# Designing an antibody against a DUF3572 family protein

An arginine on a helix marks the binding site on our target, a DUF3572 family protein from Aureimonas leprariae. The binder is an antibody Fv with a heavy chain (HC) and a light chain (LC). All structures and binding changes here are computed, not measured.

Target: MTVLAFPKPSSRAAVSIDEGERLGIDALAFVASRDELVRRFLDVTGLEAGQIRTEAQKPTFLVGVLDFLLANENDVIEFAGVVNRAPREIGPLRNTLAVSVGMPGENYPS

Starting design: VH: EVKLLESGGGLVKPGGSLKLSCTASGISLRSLFWSWVRQIPEKRLEWVASIEFANLLVYPDSVAGRFTISRDNVRNILYLQMSSLRSEDTALYYCARLLLRDYWGQGTLVTVSS VL: DIVMTQAAFSNPVTLGTSASISCRSTKSLPEDEGVTLLYWYLQKPGQSPQLLIYQLSNRASGVPNRFSSSGSGTDFTLRISRVEAEDVGVYYCAQSLEEPYTFGGGTKLEIK

Computed backbone of the complex, before any changes:
């Protein structure tokens, strides 16, 4: 019984942060794909569409996009499907990015 | 495995029109910040159009009113409609996704000459 | 418009030594939440531009750590340690602080 052929730990801090940034950009694209999400997102953030390119360069903003989706169970489930991930993966990837820029981690039910 | 392939370039007279296409594979054009960038042969790069968040279309003054960027998300094709072409519009035109990770096509040549 | 200025040629370098490429902007590119919107591209002969450095100092995926970038305000420098033959090409800086987004005129890396 070679029970402990672990999946190789693949997340180094730099790799996991890169994954979080990519996921954040994908989350922003998902928001942009639905008119009601665009409206809610701009309303909630108070931003204008022209500001989003500059904000999307910032990890704190990308964490905020992930949090926007995570706040609605149906949105996060649909988003996870679009990016071919299990919904349970989204919170941990958000936390990896958030911690890297000094934001608090959140506890997500598994 | 992302591939961007431009087409539609060619020779056109001043005042003419041309529509460029960029076919994307391995990435959806619903992703953000799609752009056209041109390069005057062996010279500098110039950004000429982008689709931003919420379909905001942006252009530099050099092409504003003459160029229109658009996309067909079903066919996954990015377009650049060019009109009132001038000799200074002669360039290799790239489509690109310009954000944290860039993707660039191979370019399509537009020559504006009498 | 923010003009990005580069010399057309680097000082020629011997393979295995270091090279520096300078870029100057006509307007300060400020740091905002750790992000400076300055970029470096390499265009190898016959190829499309490829991103090397984004946000002043972050290497794009697959870019070796012998490439680094620094600077602030209006003055920026790309450094290439241990230059290799595959590094030949034209290096462009660019800014995305404000529209129009602009590129430098490019600096050709020359090998002795």
């Amino acid at each position: 019984m070679t029970v402990l052929a672990f999946p190789k730990p693949s997340s180094r801090a730099a790799v996991s942060i890169d994954e979080g940034e990519r996921l954040g950009i994908d989350a922003l694209a998902f928001v942009a794909s639905r008119d009601e999400l665009v409206r809610r997102f701009l309303d909630v953030t108070g931003l204008e569409a022209g500001q989003i390119r500059t904000e999307a360069q910032k990890p704190t903003f990308l964490v905020g996009v992930l949090d926007f989706l995570l706040a609605n169970e149906n949105d996060v489930i649909e988003f996870a499907g679009v990016v071919n991930r299990a919904p349970r993966e989204i919170g941990p990837l958000r936390n990896t990015l958030a911690v890297s820029v000094g934001m608090p981690g959140e506890n997500y039910p598994s | 495995e992302v591939k961007l392939l431009e087409s539609g370039g060619g020779l056109v007279k001043p005042g003419g029109s041309l529509k460029l296409s960029c076919t994307a594979s391995g990435i959806s054009l619903r992703s953000l910040f799609w752009s056209w960038v041109r390069q005057i042969p062996e010279k500098r790069l110039e950004w000429v159009a982008s689709i931003e968040f919420a379909n905001l279309l942006v252009y530099p003054d050099s092409v504003a009113g003459r160029f229109t960027i658009s996309r067909d998300n079903v066919r996954n094709i990015l377009y650049l409609q060019m009109s009132s072409l001038r000799s200074e519009d002669t360039a290799l035109y790239y489509c690109a996704r310009l954000l944290l990770r860039d993707y660039w096509g191979q370019g399509t040549l537009v020559t504006v000459s009498s | 418009d923010i003009v990005m200025t580069q010399a057309a040629f680097s000082n020629p370098v011997t393979l295995g030594t270091s090279a520096s490429i300078s870029c100057r902007s006509t307007k300060s590119l400020p740091e905002d939440e750790g992000v400076t919107l300055l970029y470096w591209y390499l265009q190898k002969p016959g190829q499309s531009p490829q991103l090397l450095i984004y946000q002043l100092s972050n290497r794009a995926s697959g870019v070796p750590n012998r490439f680094s970038s620094s600077g602030s305000g209006t003055d920026f420098t790309l450094r290439i340690s241990r230059v290799e033959a595959e590094d030949v090409g034209v290096y462009y800086c660019a800014q995305s602080l404000e529209e129009p987004y602009t590129f430098g005129g490019g600096t050709k890396l020359e090998i002795k």

Numbering is sequential along each chain. Binder residues carry HC or LC; all others are the target's. Each variant is built on, and compared with, the best design so far.

## Variant 1

Does HC Leu99 to Gly, with LC Asp32 to Ser, enhance predicted affinity?

Result: No, it is comparable. In CDR-H3, glycine trades leucine's contact with Ile25 for a backbone hydrogen bond to Gln57. In CDR-L1, serine drops the Lys58 salt bridge. New contacts, including an HC Arg101 bridge to Glu21, may compensate. The starting design stays.

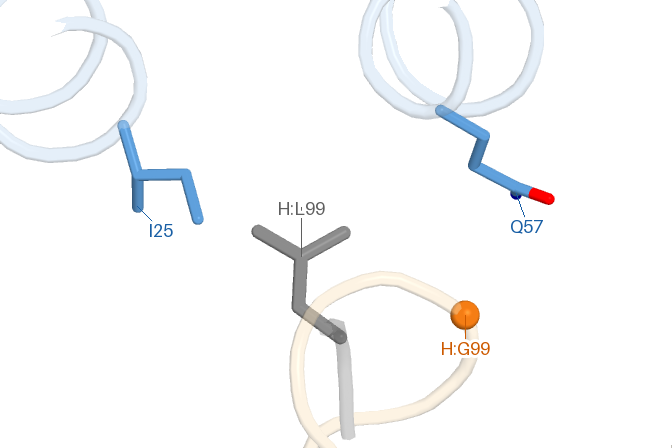
HC Leu99 to Gly near Ile25 and Gln57, with the old side chain gray, the new orange and target residues blue. Each close-up shows one of several predicted models, with close polar atoms joined by dashes; some don't hold up in repeat predictions, and the text doesn't count them.

## Variant 2

Are LC Ser96 to Asp and LC Glu99 to Asp expected to enhance or reduce affinity?

Result: Enhance it. Neither original CDR-L3 residue engages the target much. Both aspartates form salt bridges with Arg53, and LC Asp96 also hydrogen-bonds to Gln57. This charge pairing plausibly outweighs the Arg53 contacts that HC Leu98 and LC Tyr101 lose. Both mutations carry forward.

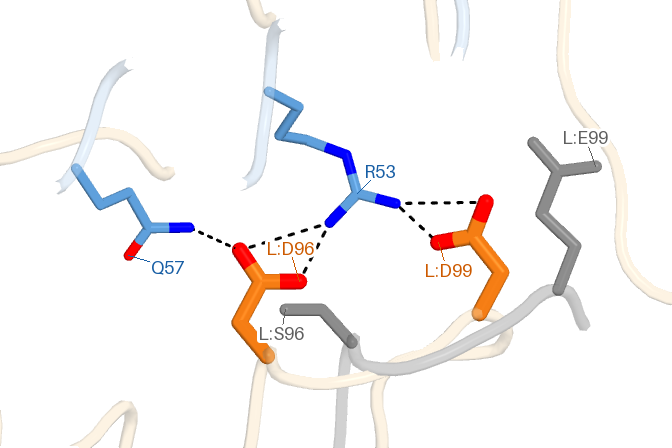
LC Ser96 to Asp and LC Glu99 to Asp, with Arg53 and Gln57.

## Variant 3

Quick check on HC Ser31 to Met with LC Glu33 to Asp: predicted gain, loss or wash?

Result: Loss. Methionine in CDR-H1, like serine, only grazes the helix around Ala29. The CDR-L1 aspartate keeps glutamate's contact and hydrogen bond with Thr60. These contacts do not explain the decline, and the pair is dropped.

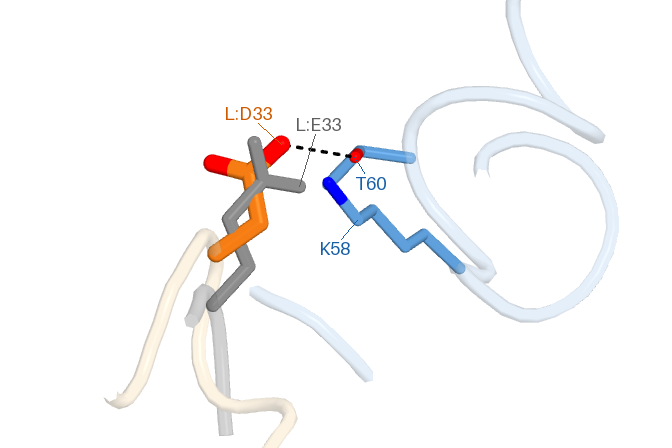
LC Glu33 to Asp, with Lys58 and Thr60.

## Variant 4

Does modelled binding get worse or better with HC Phe33 to Trp and HC Glu52 to Tyr?

Result: Much worse, most likely. Tryptophan stays against Arg53 and reaches Leu28 and Ala56, but leaves Ile52. Tyrosine in CDR-H2 replaces the Arg53 salt bridge with a hydrogen bond. Lost charge pairing or crowding by larger rings could be responsible. Neither is kept.

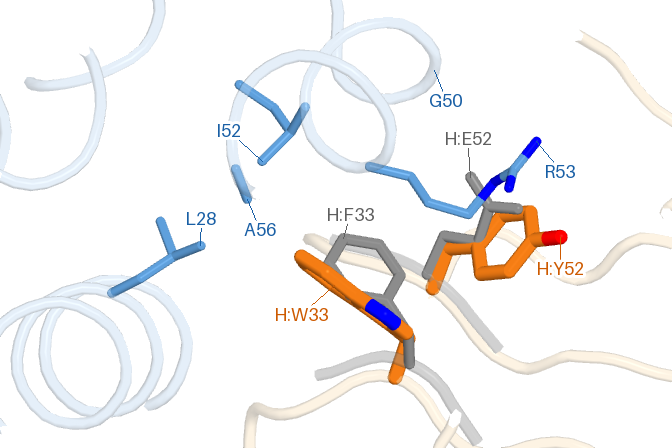
HC Phe33 to Trp and HC Glu52 to Tyr, with Leu28, Ile52, Arg53 and Ala56.

## Variant 5

Does HC Ser31 to Asp, with LC Asp96 to Ser, show enhanced predicted affinity?

Result: No, it is comparable. HC Asp31 only brushes Ile25 and Ala29. Restoring serine removes the LC Asp96 bonds to Arg53 and Gln57, and the LC Asp99 bridge goes too. HC Leu98 regains its backbone hydrogen bond to Arg53, perhaps cushioning those losses. Variant 2 remains the best design so far.

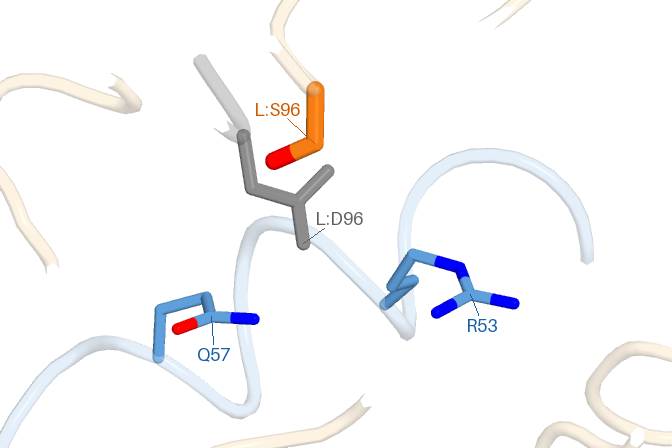
LC Asp96 to Ser, with Arg53 and Gln57.

## Variant 6

Are HC Asp102 to Val and LC Glu33 to Asp expected to enhance or reduce affinity?

Result: Enhance it. LC Asp33 now leaves Thr60 for a salt bridge with Lys58. HC position 102 has no stable target contact either way, but neighbouring HC Arg101 gains a bridge to Glu21. Since LC Asp33 also appears in the weaker variant 3, its value may depend on context. Both mutations carry forward.

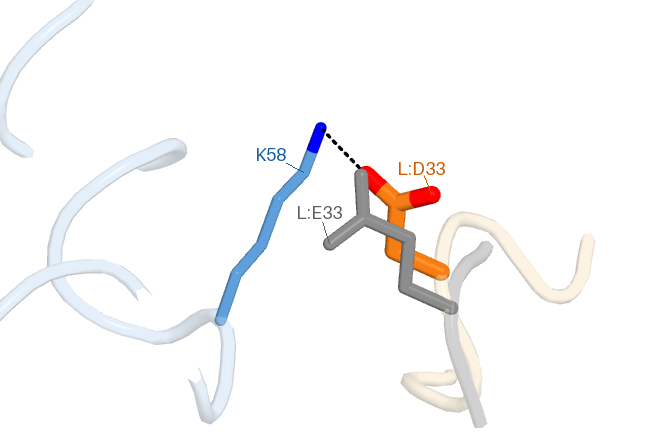
LC Glu33 to Asp beside Lys58, with the old binder laid onto the new pose.

## Variant 7

HC Ser31 to Met with LC Leu97 to Glu: predicted gain, loss or wash?

Result: Wash. Methionine now rests against hydrophobic Ile25, but HC Leu32 loses Ala29, possibly an even exchange. LC position 97 only skims Thr54 as either residue. Variant 6 stays.

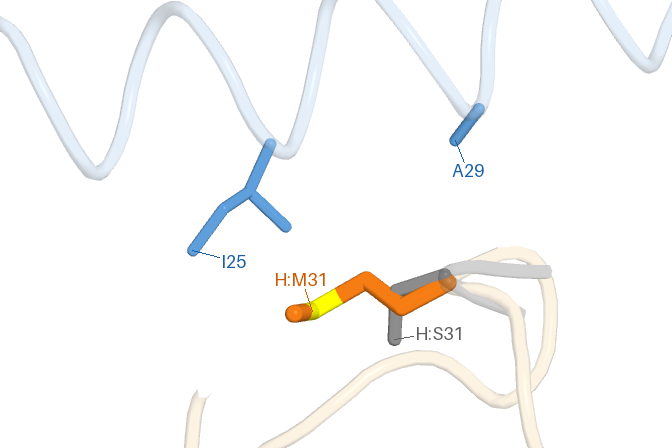
HC Ser31 to Met, with Ile25 and Ala29.

## Variant 8

Does modelled binding get worse or better with HC Ser31 to Met and LC Asp32 to Glu?

Result: Most likely neither. Methionine again meets Ile25, while the longer glutamate loses the Lys58 salt bridge despite keeping its charge. LC Asp33 still pairs with that lysine, which may soften the loss. The pair is not kept.

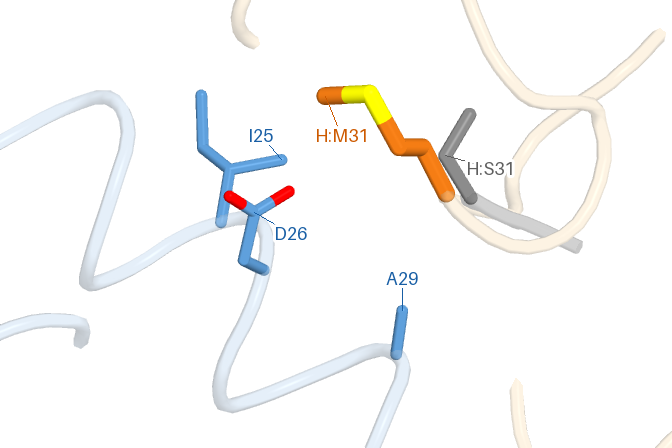
HC Ser31 to Met, with Ile25, Asp26 and Ala29.

## Variant 9

Does HC Ala54 to Leu, with LC Asp99 to Glu, enhance predicted affinity?

Result: No, it is comparable. Leucine reaches Val38 and Ala49, which alanine only grazes, but HC Phe53 loses Val31, Val38 and Leu42. The neighbours may compete for one hydrophobic patch. LC Glu99 also gives up the Arg53 bridge. Variant 6 stays.

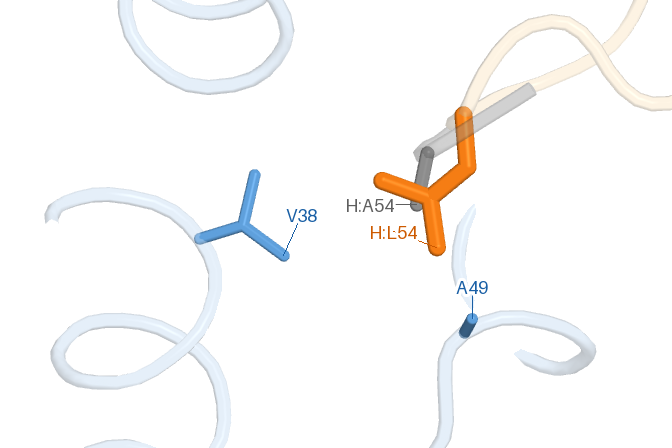
HC Ala54 to Leu, with Val38 and Ala49.

## Variant 10

Are LC Leu37 to Phe and LC Asp99 to Ser expected to enhance or reduce affinity?

Result: Neither. Phenylalanine covers Thr54 and Gln57 much as leucine does. Serine loses the Arg53 salt bridge, again suggesting that this bridge is dispensable while other acids surround the arginine. Neither mutation is kept.

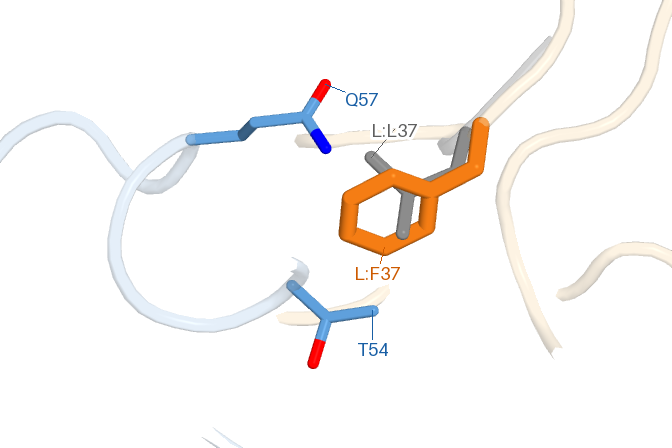
LC Leu37 to Phe, with Thr54 and Gln57.

## Variant 11

Quick check on HC Phe53 to Tyr with HC Leu100 to Asn: predicted gain, loss or wash?

Result: A large loss, with no reliable placement of the binder. HC Phe53 normally nestles among hydrophobic residues including Leu28, Val31, Phe41 and Ile52, while HC Leu100 touches Ile25 and Ala56. Both mutations bring polar groups to nonpolar surfaces, a plausible cause. Both are dropped.

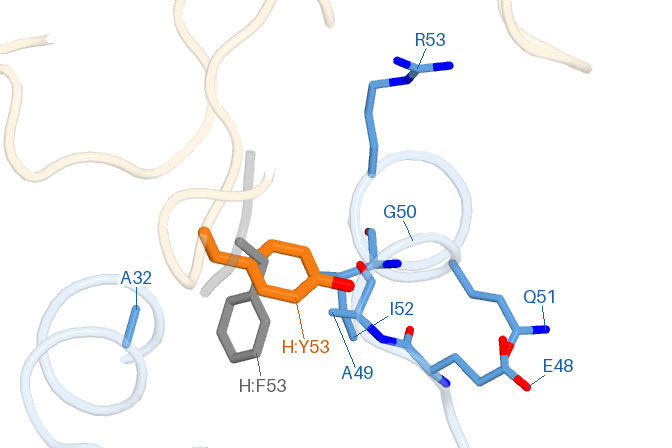
HC Phe53 to Tyr laid onto the earlier design's pose, near Ala32, Ala49, Ile52 and Arg53.

## Variant 12

Does modelled binding get worse or better with HC Glu52 to Pro and LC Asp96 to Glu?

Result: Much worse, most likely, and the pose is too uncertain to read. Both original residues form salt bridges with Arg53. Proline removes a charge and may distort CDR-H2, while glutamate keeps its charge but changes its reach. Variant 6 stays.

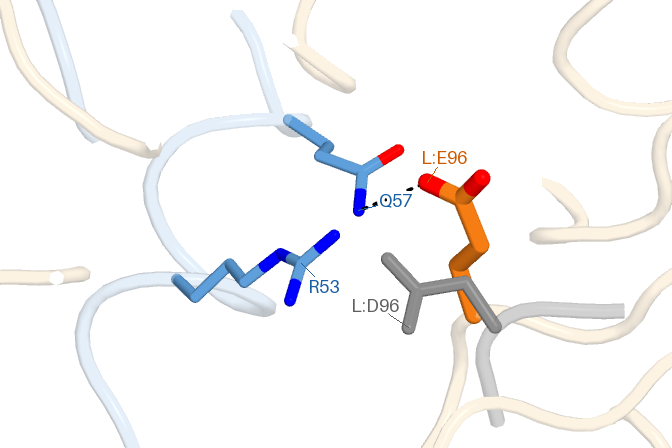
LC Asp96 to Glu, with Arg53 and Gln57.

## Variant 13

Does HC Glu52 to Phe, with LC Asp99 to Trp, show enhanced predicted affinity?

Result: No, it is greatly diminished, again without a trustworthy pose. Bulky rings replace acids that pair with Arg53. Losing LC Asp99 is tolerated in other variants, so suspicion falls on HC Glu52's removal, though tryptophan's size could contribute. Neither is kept.

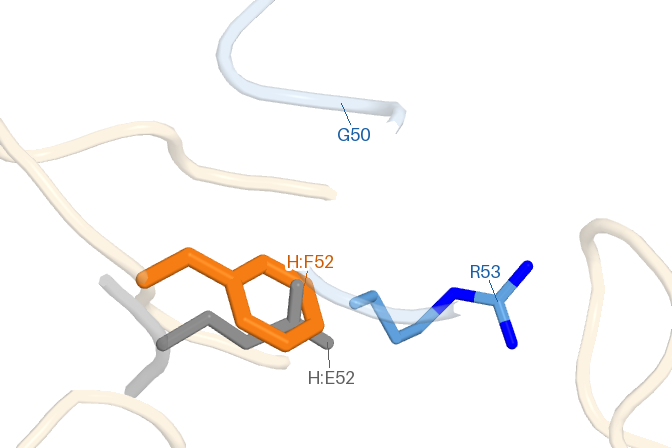
HC Glu52 to Phe, with Gly50 and Arg53.

## Variant 14

Are HC Leu32 to Ile and LC Leu37 to Asn expected to enhance or reduce affinity?

Result: Reduce it. Isoleucine, branching nearer the backbone, keeps Leu28 but loses Ala29 and Ala32. Asparagine only brushes Thr54 and Gln57, where leucine sits snugly. Looser packing on both chains may explain the decline. The leucines stay.

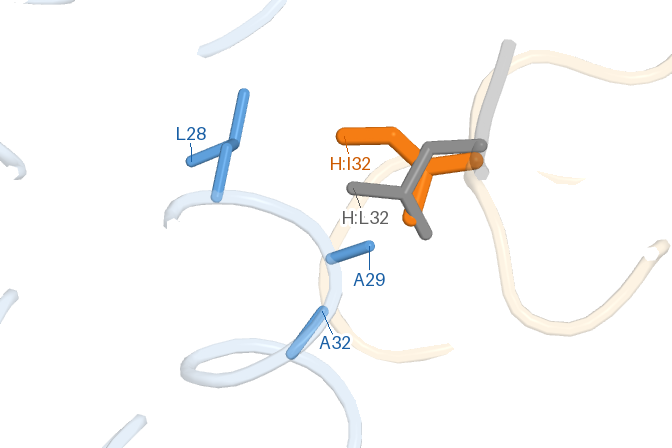
HC Leu32 to Ile, with Leu28, Ala29 and Ala32.

## Variant 15

LC Val35 to Tyr with LC Asp96 to Gly: predicted gain, loss or wash?

Result: Loss. Tyrosine keeps valine's Pro59 contact and adds Lys58. Glycine gives up Arg53, holding Gln57 through its backbone alone. Serine there is tolerated in variant 5, so the missing charge may not be the whole reason; glycine's flexibility or tyrosine's bulk could matter. Both are dropped.

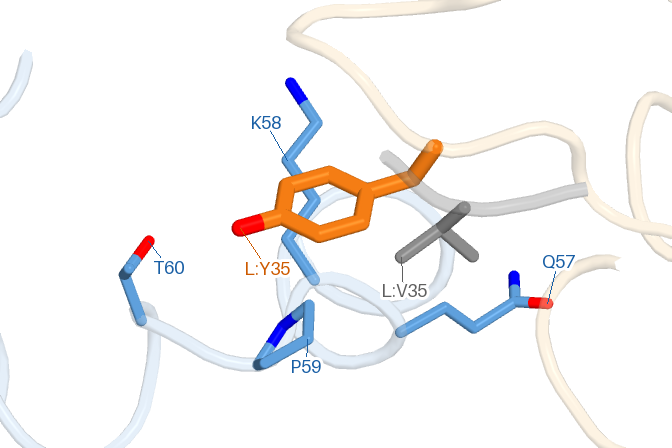
LC Val35 to Tyr, with Gln57, Lys58, Pro59 and Thr60.

## What this target wants

Variant 6 is the best overall, carrying HC Asp102 to Val, LC Glu33 to Asp, LC Ser96 to Asp and LC Glu99 to Asp. Its predicted binding is far better than the starting design's, and its interface is confidently modelled.

Final design: VH: EVKLLESGGGLVKPGGSLKLSCTASGISLRSLFWSWVRQIPEKRLEWVASIEFANLLVYPDSVAGRFTISRDNVRNILYLQMSSLRSEDTALYYCARLLLRVYWGQGTLVTVSS VL: DIVMTQAAFSNPVTLGTSASISCRSTKSLPEDDGVTLLYWYLQKPGQSPQLLIYQLSNRASGVPNRFSSSGSGTDFTLRISRVEAEDVGVYYCAQDLEDPYTFGGGTKLEIK

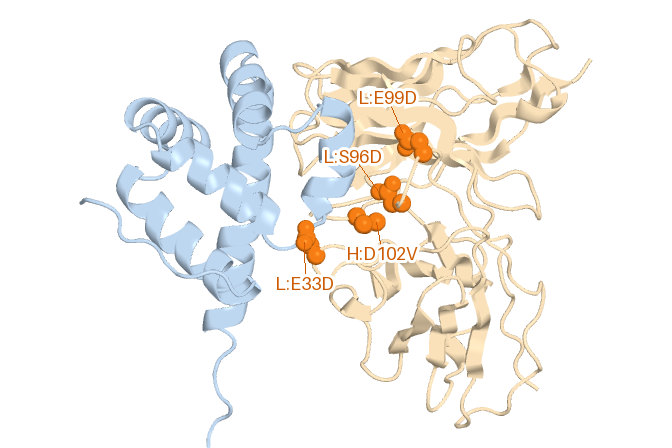
The final complex, with the target pale blue, the binder pale orange and side chains that differ from the start as orange spheres.

Because mutations come in pairs, the role of each position is an inference. The predictions favor acids around Arg53, above all HC Glu52, whose every replacement accompanies a large loss. LC Asp96 and LC Asp99 join it but appear more replaceable. LC Asp32 and LC Asp33 suit Lys58, and HC Arg101 complements Asp18 and Glu21.

They also favor nonpolar side chains against the helices: HC Phe53 in the hydrophobic patch, HC Phe33 by Ile52, HC Leu32 along Leu28 to Ala32, HC Leu100 at Ile25, and leucine or phenylalanine at LC 37 over Thr54 and Gln57. They argue against polar replacements at HC 53, HC 100 and LC 37, and against trading the acids around Arg53 for bulky rings or proline.